Engineer: The target is the PDZ domain of the probable serine protease Do-like from Buchnera aphidicola subsp. Acyrthosiphon pisum: KHNLNSENDYIGIEGVDLSDYIFNEQKVIKVDNVKPHTPASKIGFKKDDIILNVNQKLISNVDELKKFLHSKPKILVFNIKRG

The starting binder is a nanobody of 121 residues: QVQLQESGGGLVQPGGSLRLSCAASGFTFSNAYMSWVRQAPGEGREWVSVISPDGREPYYVDSVKGRFTIARDNVKNTLYLLMDSLKSDDTAVYYCAKSDHRVILATNLYWGQGTQVTVSS

The two are predicted to dock like this:
Amino acid sequence: KHNLNSENDYIGIEGVDLSDYIFNEQKVIKVDNVKPHTPASKIGFKKDDIILNVNQKLISNVDELKKFLHSKPKILVFNIKRG
Amino acid sequence: QVQLQESGGGLVQPGGSLRLSCAASGFTFSNAYMSWVRQAPGEGREWVSVISPDGREPYYVDSVKGRFTIARDNVKNTLYLLMDSLKSDDTAVYYCAKSDHRVILATNLYWGQGTQVTVSS
């Protein structure tokens, strides 16, 4: 329901659709879709990835992720669960 | 073709030290973000540390801050992890990994066969 696009003032990860999700009783973020030929697909995001944290920060929903990305961290490490 | 060869693992007592090395070839090492990732028995892979291409921006998971130091030698194309004050929780296979991008997904990194670190009390 949420997406990341060029309007969010962050670079290099456009092209994912994200939703708030619960995994193992924890609020997390799910990748619902990855647009082909976008930064997100080049980085390697895939549908149904679960984002557990970013830069060790537990990010409970997409709005928190967007706020974190607006701080423009120099390096982003997504810890994800796949499969 | 990308090649990453980890070495330097071993059996060590708690409180001990090890230095891991990763010899890299098949890509322009000085342009890559380089990471250490570890996997404990029965667990998923955990990102441990990453260093920027020029070596000036290291980042660490909180559990290793102050104990581990990531470094790189862009002349020798070698990545290092200096591990001090080792704990039993550090027992894992450690993998060297590369990314062409400041955005890193642990599951999409290229990595080698790993080197075993065992901290036994």
């Amino acid at each position: 329901k949420h997406n990341l696009n060029s309007e969010n003032d962050y670079i290099g990860i456009e092209g994912v659709d994200l939703s708030d999700y619960i995994f193992n009783e924890q609020k997390v973020i799910k990748v619902d879709n990855v647009k082909p030929h976008t930064p997100a697909s080049k980085i390697g995001f895939k549908k149904d990835d679960i984002i557990l944290n970013v830069n060790q920060k537990l990010i409970s929903n997409v709005d928190e992720l967007k706020k974190f990305l607006h701080s423009k961290p120099k390096i982003l490490v997504f810890n994800i669960k796949r499969g | 073709q990308v090649q990453l060869q980890e070495s330097g693992g071993g059996l060590v007592q708690p409180g001990g030290s090890l230095r891991l090395s990763c010899a890299a070839s098949g890509f322009t090492f000085s342009n890559a973000y380089m990471s250490w990732v570890r996997q404990a028995p029965g667990e998923g892979r955990e990102w441990v540390s990453v260093i920027s291409p020029d070596g000036r921006e290291p980042y660490y998971v909180d559990s290793v801050k102050g104990r581990f130091t990531i470094a790189r030698d862009n002349v020798k194309n070698t990545l290092y992890l200096l591990m001090d004050s080792l704990k039993s929780d550090d027992t894992a296979v450690y993998y060297c990994a590369k990314s062409d991008h400041r955005v890193i997904l642990a599951t999409n990194l290229y990595w080698g066969q790993g080197t075993q670190v065992t901290v036994s009390s």

Where do they meet?

Analyst: Mainly along the target strand from Leu76 to Ile80, and around nearby Ile43, Lys74 and Ile75. The binder's CDR3 loop pairs with that strand, while CDR1 and CDR2 gather around target Ile75. Numbering is sequential along each chain and follows no antibody scheme. All structures and binding effects here are computed, not measured.

Engineer: The first mutant changes valine 103 to methionine and isoleucine 104 to tyrosine. What happens?

Analyst: Binder Val103 sits against target Ile13, Ile43, Leu76 and Phe78, while binder Ile104 touches target Val77 and pairs with the strand's backbone. Predicted affinity falls sharply, so the start remains our baseline, the best design so far. No reliable pose emerges. Larger side chains may crowd the strand pairing, but neither change can be singled out.

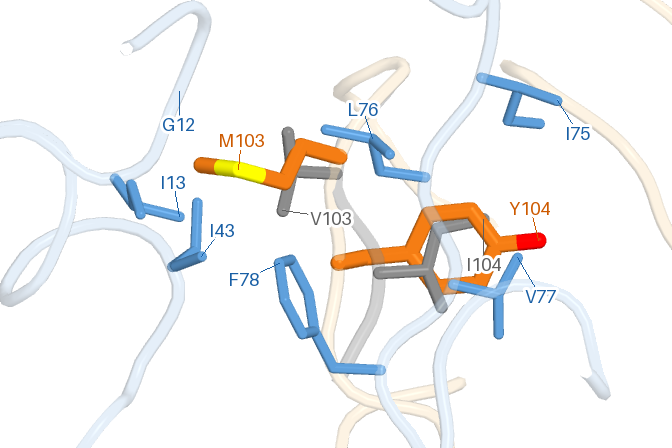
Valine 103 to methionine and isoleucine 104 to tyrosine near target Ile13, Ile43 and Leu76 to Phe78, with old side chains gray, new ones orange and target residues blue. The close-ups each come from a single predicted structure, whose polar contacts are dashed; the description keeps to bonds found in a majority of the models.

Engineer: What about alanine 106 to asparagine?

Analyst: Ala106, in CDR3, only grazes target Phe78. This change is expected to enhance affinity greatly, and it joins the baseline. Asn106 pairs backbone to backbone with target Phe78, hydrogen bonds to Asn79 and the backbone of Ile80, and rests against both. Its short amide probably helps extend the pairing along the strand.

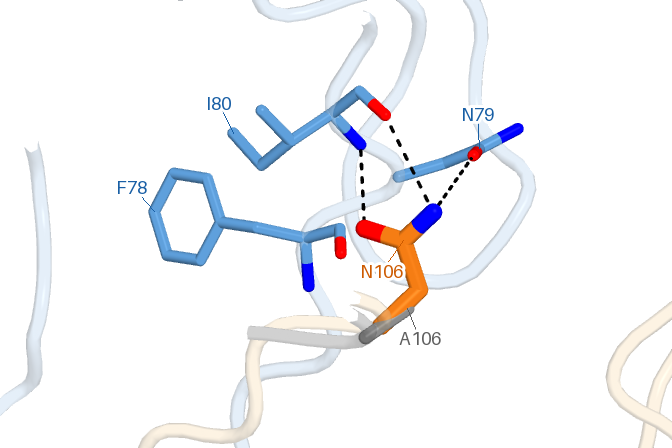
Alanine 106 to asparagine, beside target Phe78, Asn79 and Ile80.

Engineer: And serine 52 to asparagine with leucine 105 to asparagine?

Analyst: Ser52 in CDR2 brushes target Ile75, and Leu105 in CDR3 nestles among target Ile43, Gly44, Phe45, Phe78 and Ile80. The mutant is expected to be a much weaker binder. Asn52 has no lasting contact, while Asn105 hydrogen bonds to the target's Ile43 backbone but lies against only Phe78 and Ile80. A polar group in that hydrophobic patch is a plausible cause, though the changes are not separated.

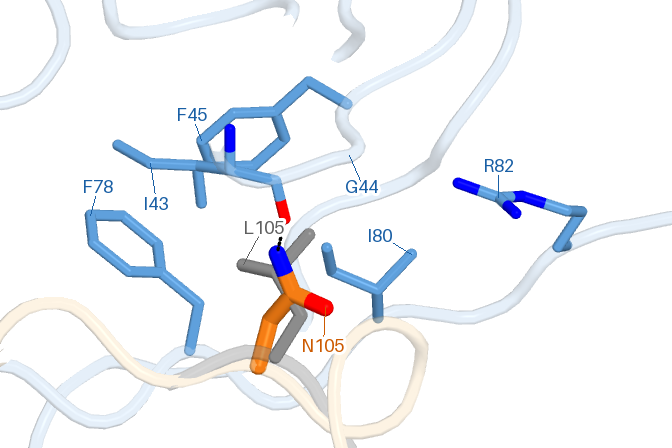
Leucine 105 to asparagine, among target Ile43, Gly44, Phe45, Phe78 and Ile80.

Engineer: How does proline 58 to threonine fare?

Analyst: Pro58, in CDR2, has no stable contact with the target. Predicted affinity rises, and Thr58 enters the baseline. Threonine has no such contact either, so the interface does not explain the gain. Removing proline's backbone constraint might let the loop settle differently.

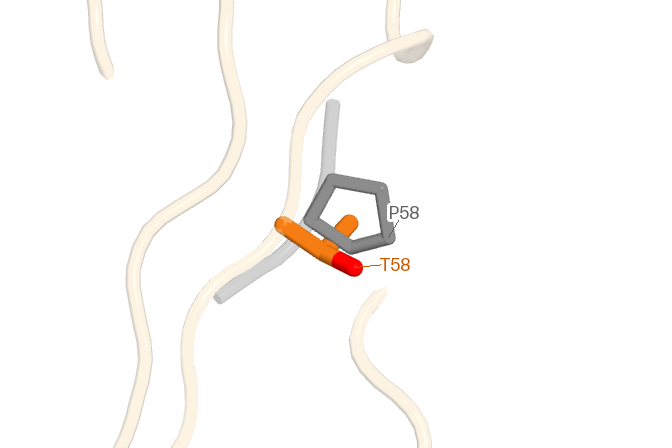
Proline 58 to threonine, with no target residue near enough to draw.

Engineer: Next door, what does glutamate 57 to lysine do?

Analyst: Glu57 lies against target Lys74 and Ile75, forming a salt bridge with the lysine. The change is expected to reduce affinity. Lys57 still touches target Lys74, but the bridge and the Ile75 contact disappear. Bringing two positive charges together is probably unfavorable.

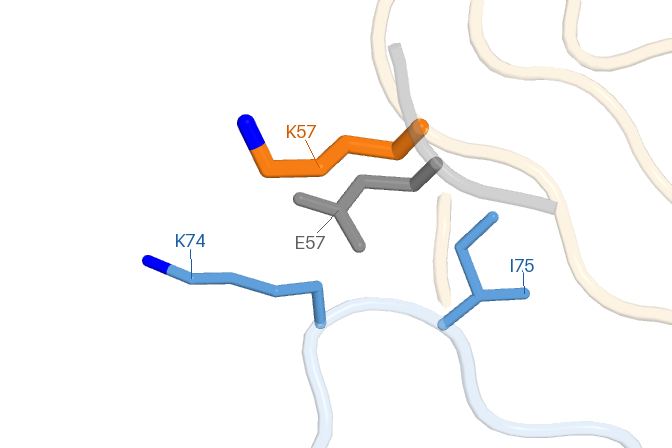
Glutamate 57 to lysine, beside target Lys74 and Ile75.

Engineer: In CDR3, what about arginine 102 to lysine?

Analyst: Arg102 hydrogen bonds to the backbone of target Pro73, and its own backbone pairs with target Leu76. Predicted affinity falls. Lys102 keeps the pairing and touches target Tyr10, but loses the Pro73 bond. Since the charge is preserved, arginine's reach and hydrogen bonding seem to matter.

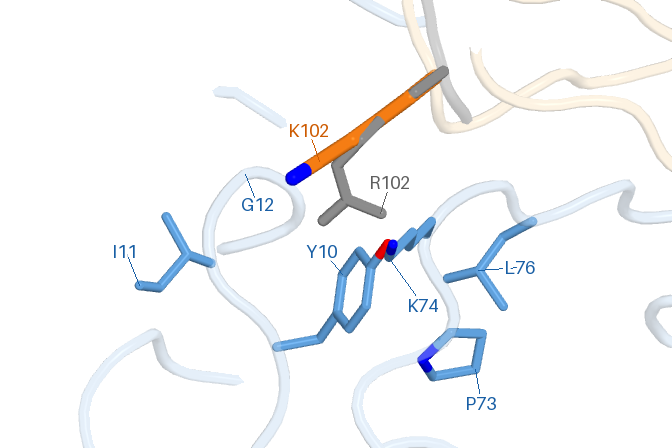
Arginine 102 to lysine, near target Tyr10, Pro73 and Leu76.

Engineer: And arginine 102 to tyrosine?

Analyst: Against the same arginine, bonded to target Pro73 and Leu76, this mutant is expected to be a weaker binder. Tyr102 retains the Leu76 pairing, meets target Tyr10 and hydrogen bonds to the target's Ile11 backbone. These additions apparently do not make up for losing arginine and its Pro73 bond.

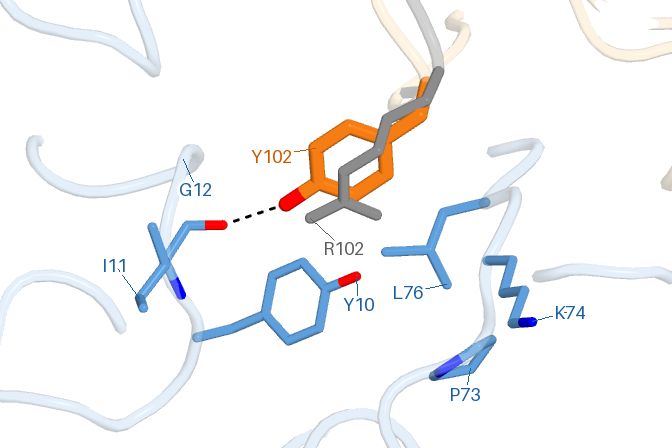
Arginine 102 to tyrosine, near target Tyr10, Ile11, Pro73 and Leu76.

Engineer: What comes of tyrosine 59 to tryptophan with asparagine 106 to valine?

Analyst: Tyr59 in CDR2 leans on target Ile75, and binder Asn106 bonds to target Phe78, Asn79 and Ile80. Together the changes are expected to reduce affinity greatly. Trp59 still meets Ile75, but Val106 keeps only the backbone bond to Phe78. Binder Leu105 also loses target Ile80, and binder Thr107 loses target Arg82. The missing amide is the likelier cause, although tryptophan may contribute.

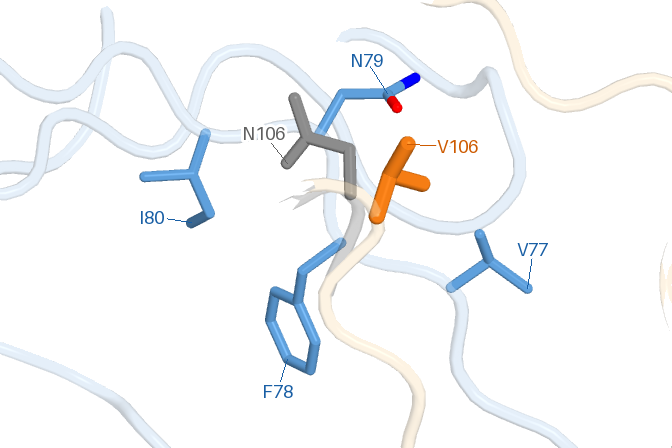
Asparagine 106 to valine, along target Val77 to Ile80.

Engineer: How about leucine 105 to aspartate?

Analyst: Leu105 covers the target patch of Ile43, Gly44, Phe45, Phe78 and Ile80. Predicted affinity falls steeply. Asp105 reaches only Phe78 and Ile80. It probably covers too little hydrophobic surface, and stripping water from a charged group is costly.

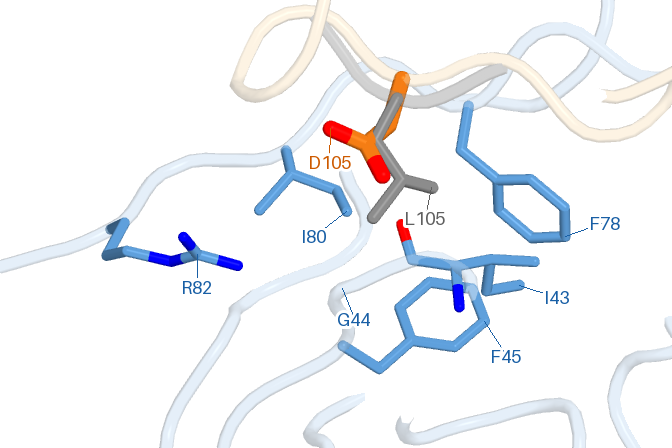
Leucine 105 to aspartate, among target Ile43, Gly44, Phe45, Phe78 and Ile80.

Engineer: What of serine 52 to phenylalanine with threonine 107 to tyrosine?

Analyst: Ser52 skims target Ile75, while Thr107 in CDR3 touches target Ile80 and Arg82 and hydrogen bonds to the latter. Predicted affinity is about unchanged, so the baseline stays. Phe52 rests on target Lys74 and Ile75, and Tyr107 keeps both neighbors without the hydrogen bond. Contacts also shift elsewhere, including around target Gln56, so gains and losses may cancel.

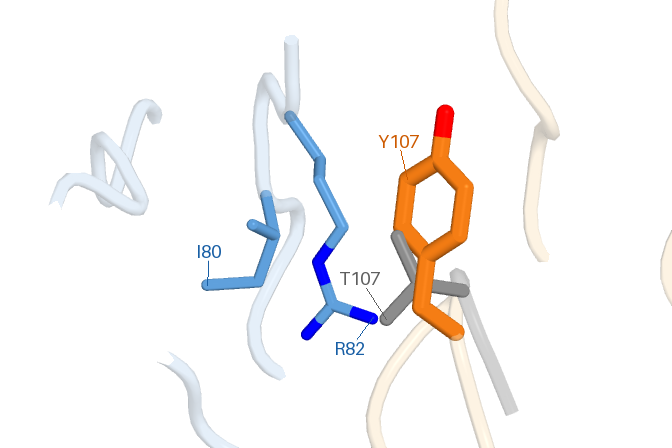
Threonine 107 to tyrosine, beside target Ile80 and Arg82.

Engineer: And asparagine 108 to threonine?

Analyst: Asn108, in CDR3, hydrogen bonds to the backbone of target Ile43. Predicted affinity holds roughly level, and the change is not kept. Thr108 makes only glancing contact with target Ile43 and Gly44, which suggests that the bond contributes little.

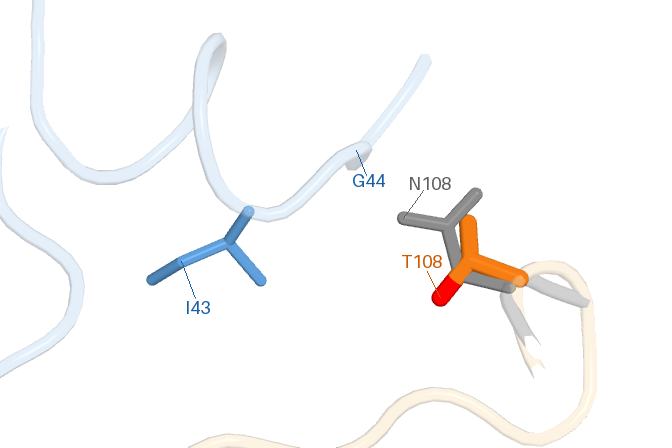
Asparagine 108 to threonine, near target Ile43 and Gly44.

Engineer: What happens with asparagine 106 to alanine plus threonine 107 to glutamate?

Analyst: Asn106 bonds along target Phe78 to Ile80, and Thr107 engages target Ile80 and Arg82. This mutant is expected to be a far weaker binder. Ala106 retains just the backbone bond to Phe78. Glu107 touches Ile80 but forms no salt bridge with Arg82, despite their opposite charges. Losing the asparagine's bonds may explain much of the effect, though this pair cannot establish that.

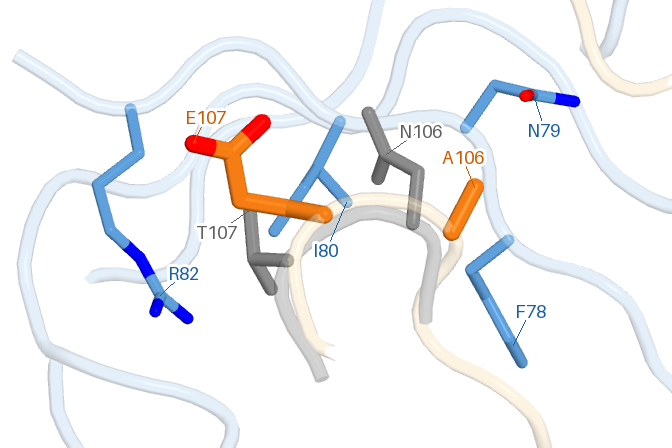
Asparagine 106 to alanine and threonine 107 to glutamate, beside target Phe78, Asn79, Ile80 and Arg82.

Engineer: What does asparagine 106 to glutamate do?

Analyst: It replaces the same link to target Phe78, Asn79 and Ile80, and is expected to reduce affinity. Glu106 merely brushes Phe78 and Ile80, and binder Leu105 and Thr107 both lose target Ile80. Polarity alone seems insufficient: glutamate's side chain is longer and cannot donate hydrogen bonds as an amide does.

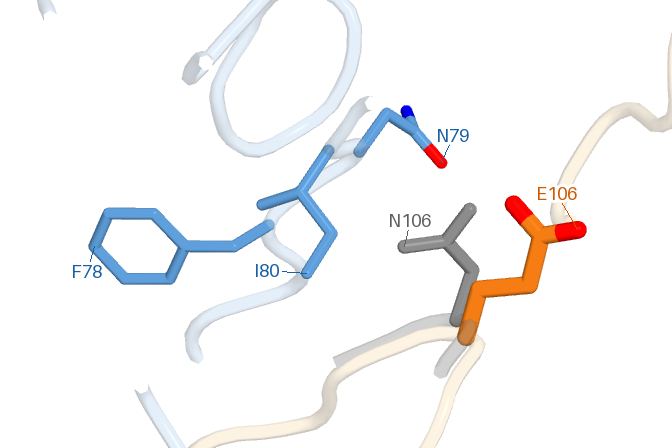
Asparagine 106 to glutamate, beside target Phe78, Asn79 and Ile80.

Engineer: How about leucine 105 to phenylalanine with threonine 107 to tryptophan?

Analyst: Leu105 occupies the patch around target Phe45 and Phe78, with binder Thr107 against target Ile80 and Arg82. Predicted affinity falls a long way. Phe105 keeps all of leucine's partners, but Trp107 only rests on Arg82, without the hydrogen bond. Binder Asn106 also stops fitting closely against target Asn79 and Ile80. Bulk on either side may displace it, though the share of each change is unknown.

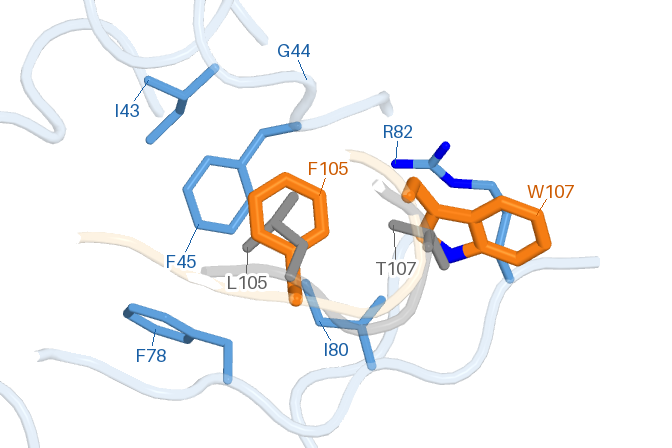
Leucine 105 to phenylalanine and threonine 107 to tryptophan, near target Ile43, Phe45, Phe78, Ile80 and Arg82.

Engineer: And asparagine 106 to alanine by itself?

Analyst: That puts the starting residue in place of the one bonded to target Phe78, Asn79 and Ile80. It is expected to reduce affinity greatly. Ala106 scarcely reaches Phe78 and Asn79, while binder Leu105 loses target Ile80 and binder Thr107 loses target Arg82. The asparagine appears to steady its neighbors, and its loss alone could account for the earlier result with glutamate at 107.

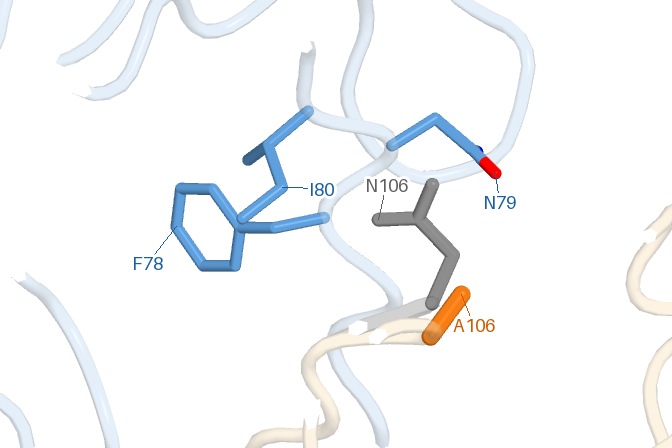
Asparagine 106 to alanine, beside target Phe78, Asn79 and Ile80.

Engineer: What about tyrosine 33 to valine with arginine 102 to tyrosine?

Analyst: Tyr33 in CDR1 presses on target Ile75, and binder Arg102 bonds to target Pro73 and Leu76. The mutant is expected to be a much weaker binder. Val33 has no persistent contact, while Tyr102 touches Ile75 and keeps the Leu76 pairing but lacks the Pro73 bond. The loss exceeds that with Tyr102 alone, suggesting that valine is too short to replace Tyr33.

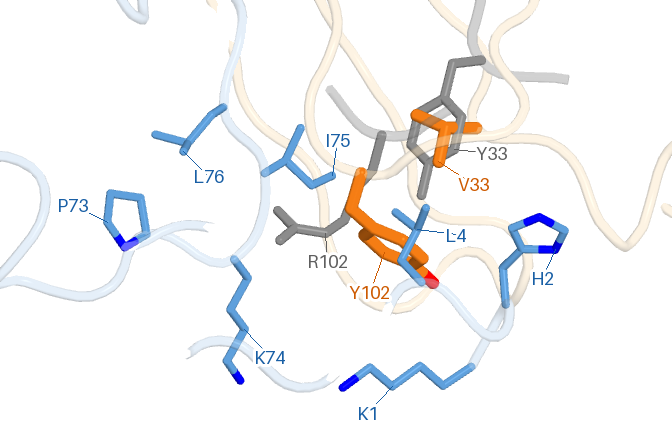
Arginine 102 to tyrosine and tyrosine 33 to valine, near target Pro73, Lys74, Ile75 and Leu76.

Engineer: How do glutamate 57 to aspartate and asparagine 108 to aspartate fare together?

Analyst: Glu57 touches target Ile75 and forms a salt bridge with target Lys74, while Asn108 bonds to the target's Ile43 backbone. Predicted affinity rises, and both changes join the baseline. Asp57 touches Lys74 without a salt bridge, and Asp108 has no steady partner. Target Val77 now meets binder Tyr59 and loses binder Ile104. These contacts do not explain the gain. Added negative charge might suit the nearby basic target residues, but neither change can take the credit alone.

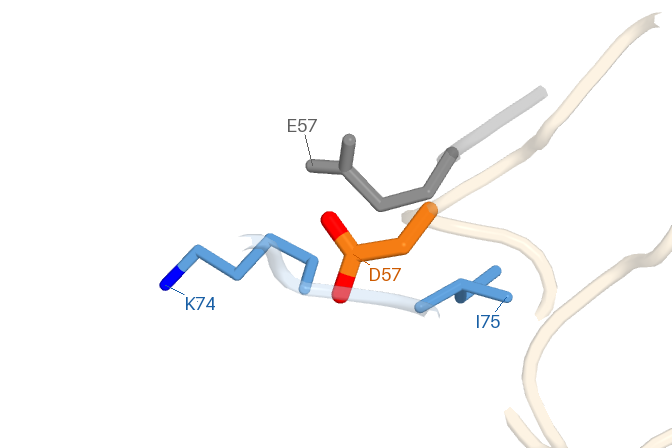
Glutamate 57 to aspartate, beside target Lys74 and Ile75.

Engineer: And valine 50 to leucine?

Analyst: Val50, in CDR2, sits against target Ile75. Predicted affinity falls sharply. Leu50 still touches Ile75, but binder Asp57 loses target Lys74, and target Val77 trades binder Tyr59 back for Ile104. The longer side chain may push a snug interface out of alignment.

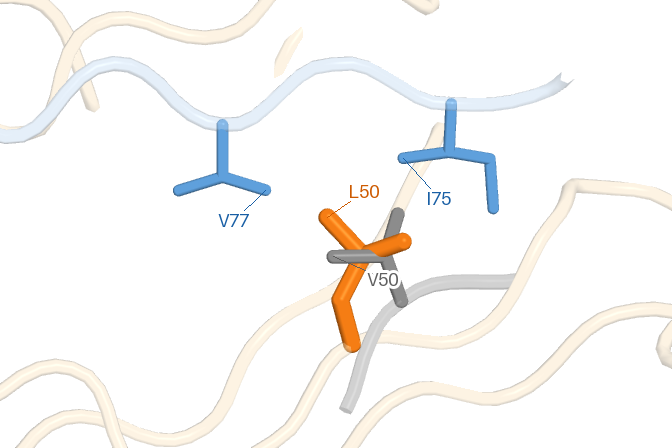
Valine 50 to leucine, beside target Ile75 and Val77.

Engineer: Which design ranks best overall?

Analyst: The one carrying alanine 106 to asparagine, proline 58 to threonine, glutamate 57 to aspartate and asparagine 108 to aspartate. It is expected to be a much stronger binder than the start, and its interface is predicted with confidence. Its sequence is: QVQLQESGGGLVQPGGSLRLSCAASGFTFSNAYMSWVRQAPGEGREWVSVISPDGRDTYYVDSVKGRFTIARDNVKNTLYLLMDSLKSDDTAVYYCAKSDHRVILNTDLYWGQGTQVTVSS

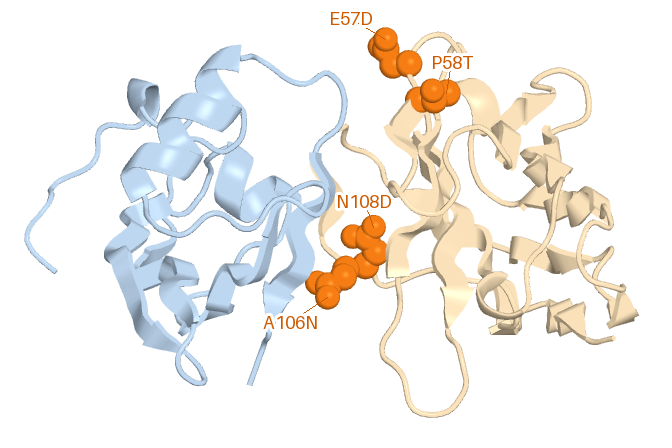
The whole final complex, with the target pale blue, the binder pale orange and side chains that differ from the start as orange spheres.

Engineer: So what does this target want from a binder?

Analyst: The predictions favor a CDR3 that pairs its backbone with the target strand at Leu76 and Phe78. Along that loop, they favor arginine at 102 to reach target Pro73, leucine at 105 for the hydrophobic patch, and especially asparagine at 106 to bond with target Asn79 and Ile80. Branched hydrophobic residues appear to suit binder positions 103 and 104, though the evidence covers them only as a pair.

Around target Ile75, the favored design keeps binder Tyr33, a compact Val50 and Tyr59, with an acidic residue at 57 near target Lys74 and threonine in place of proline at 58. Binder position 108 looks tolerant, as may 52 and 107. The predictions argue against a positive charge at 57, a charged or perhaps any polar residue at 105, loss of the amide at 106, and extra bulk at 50 or across 103 and 104.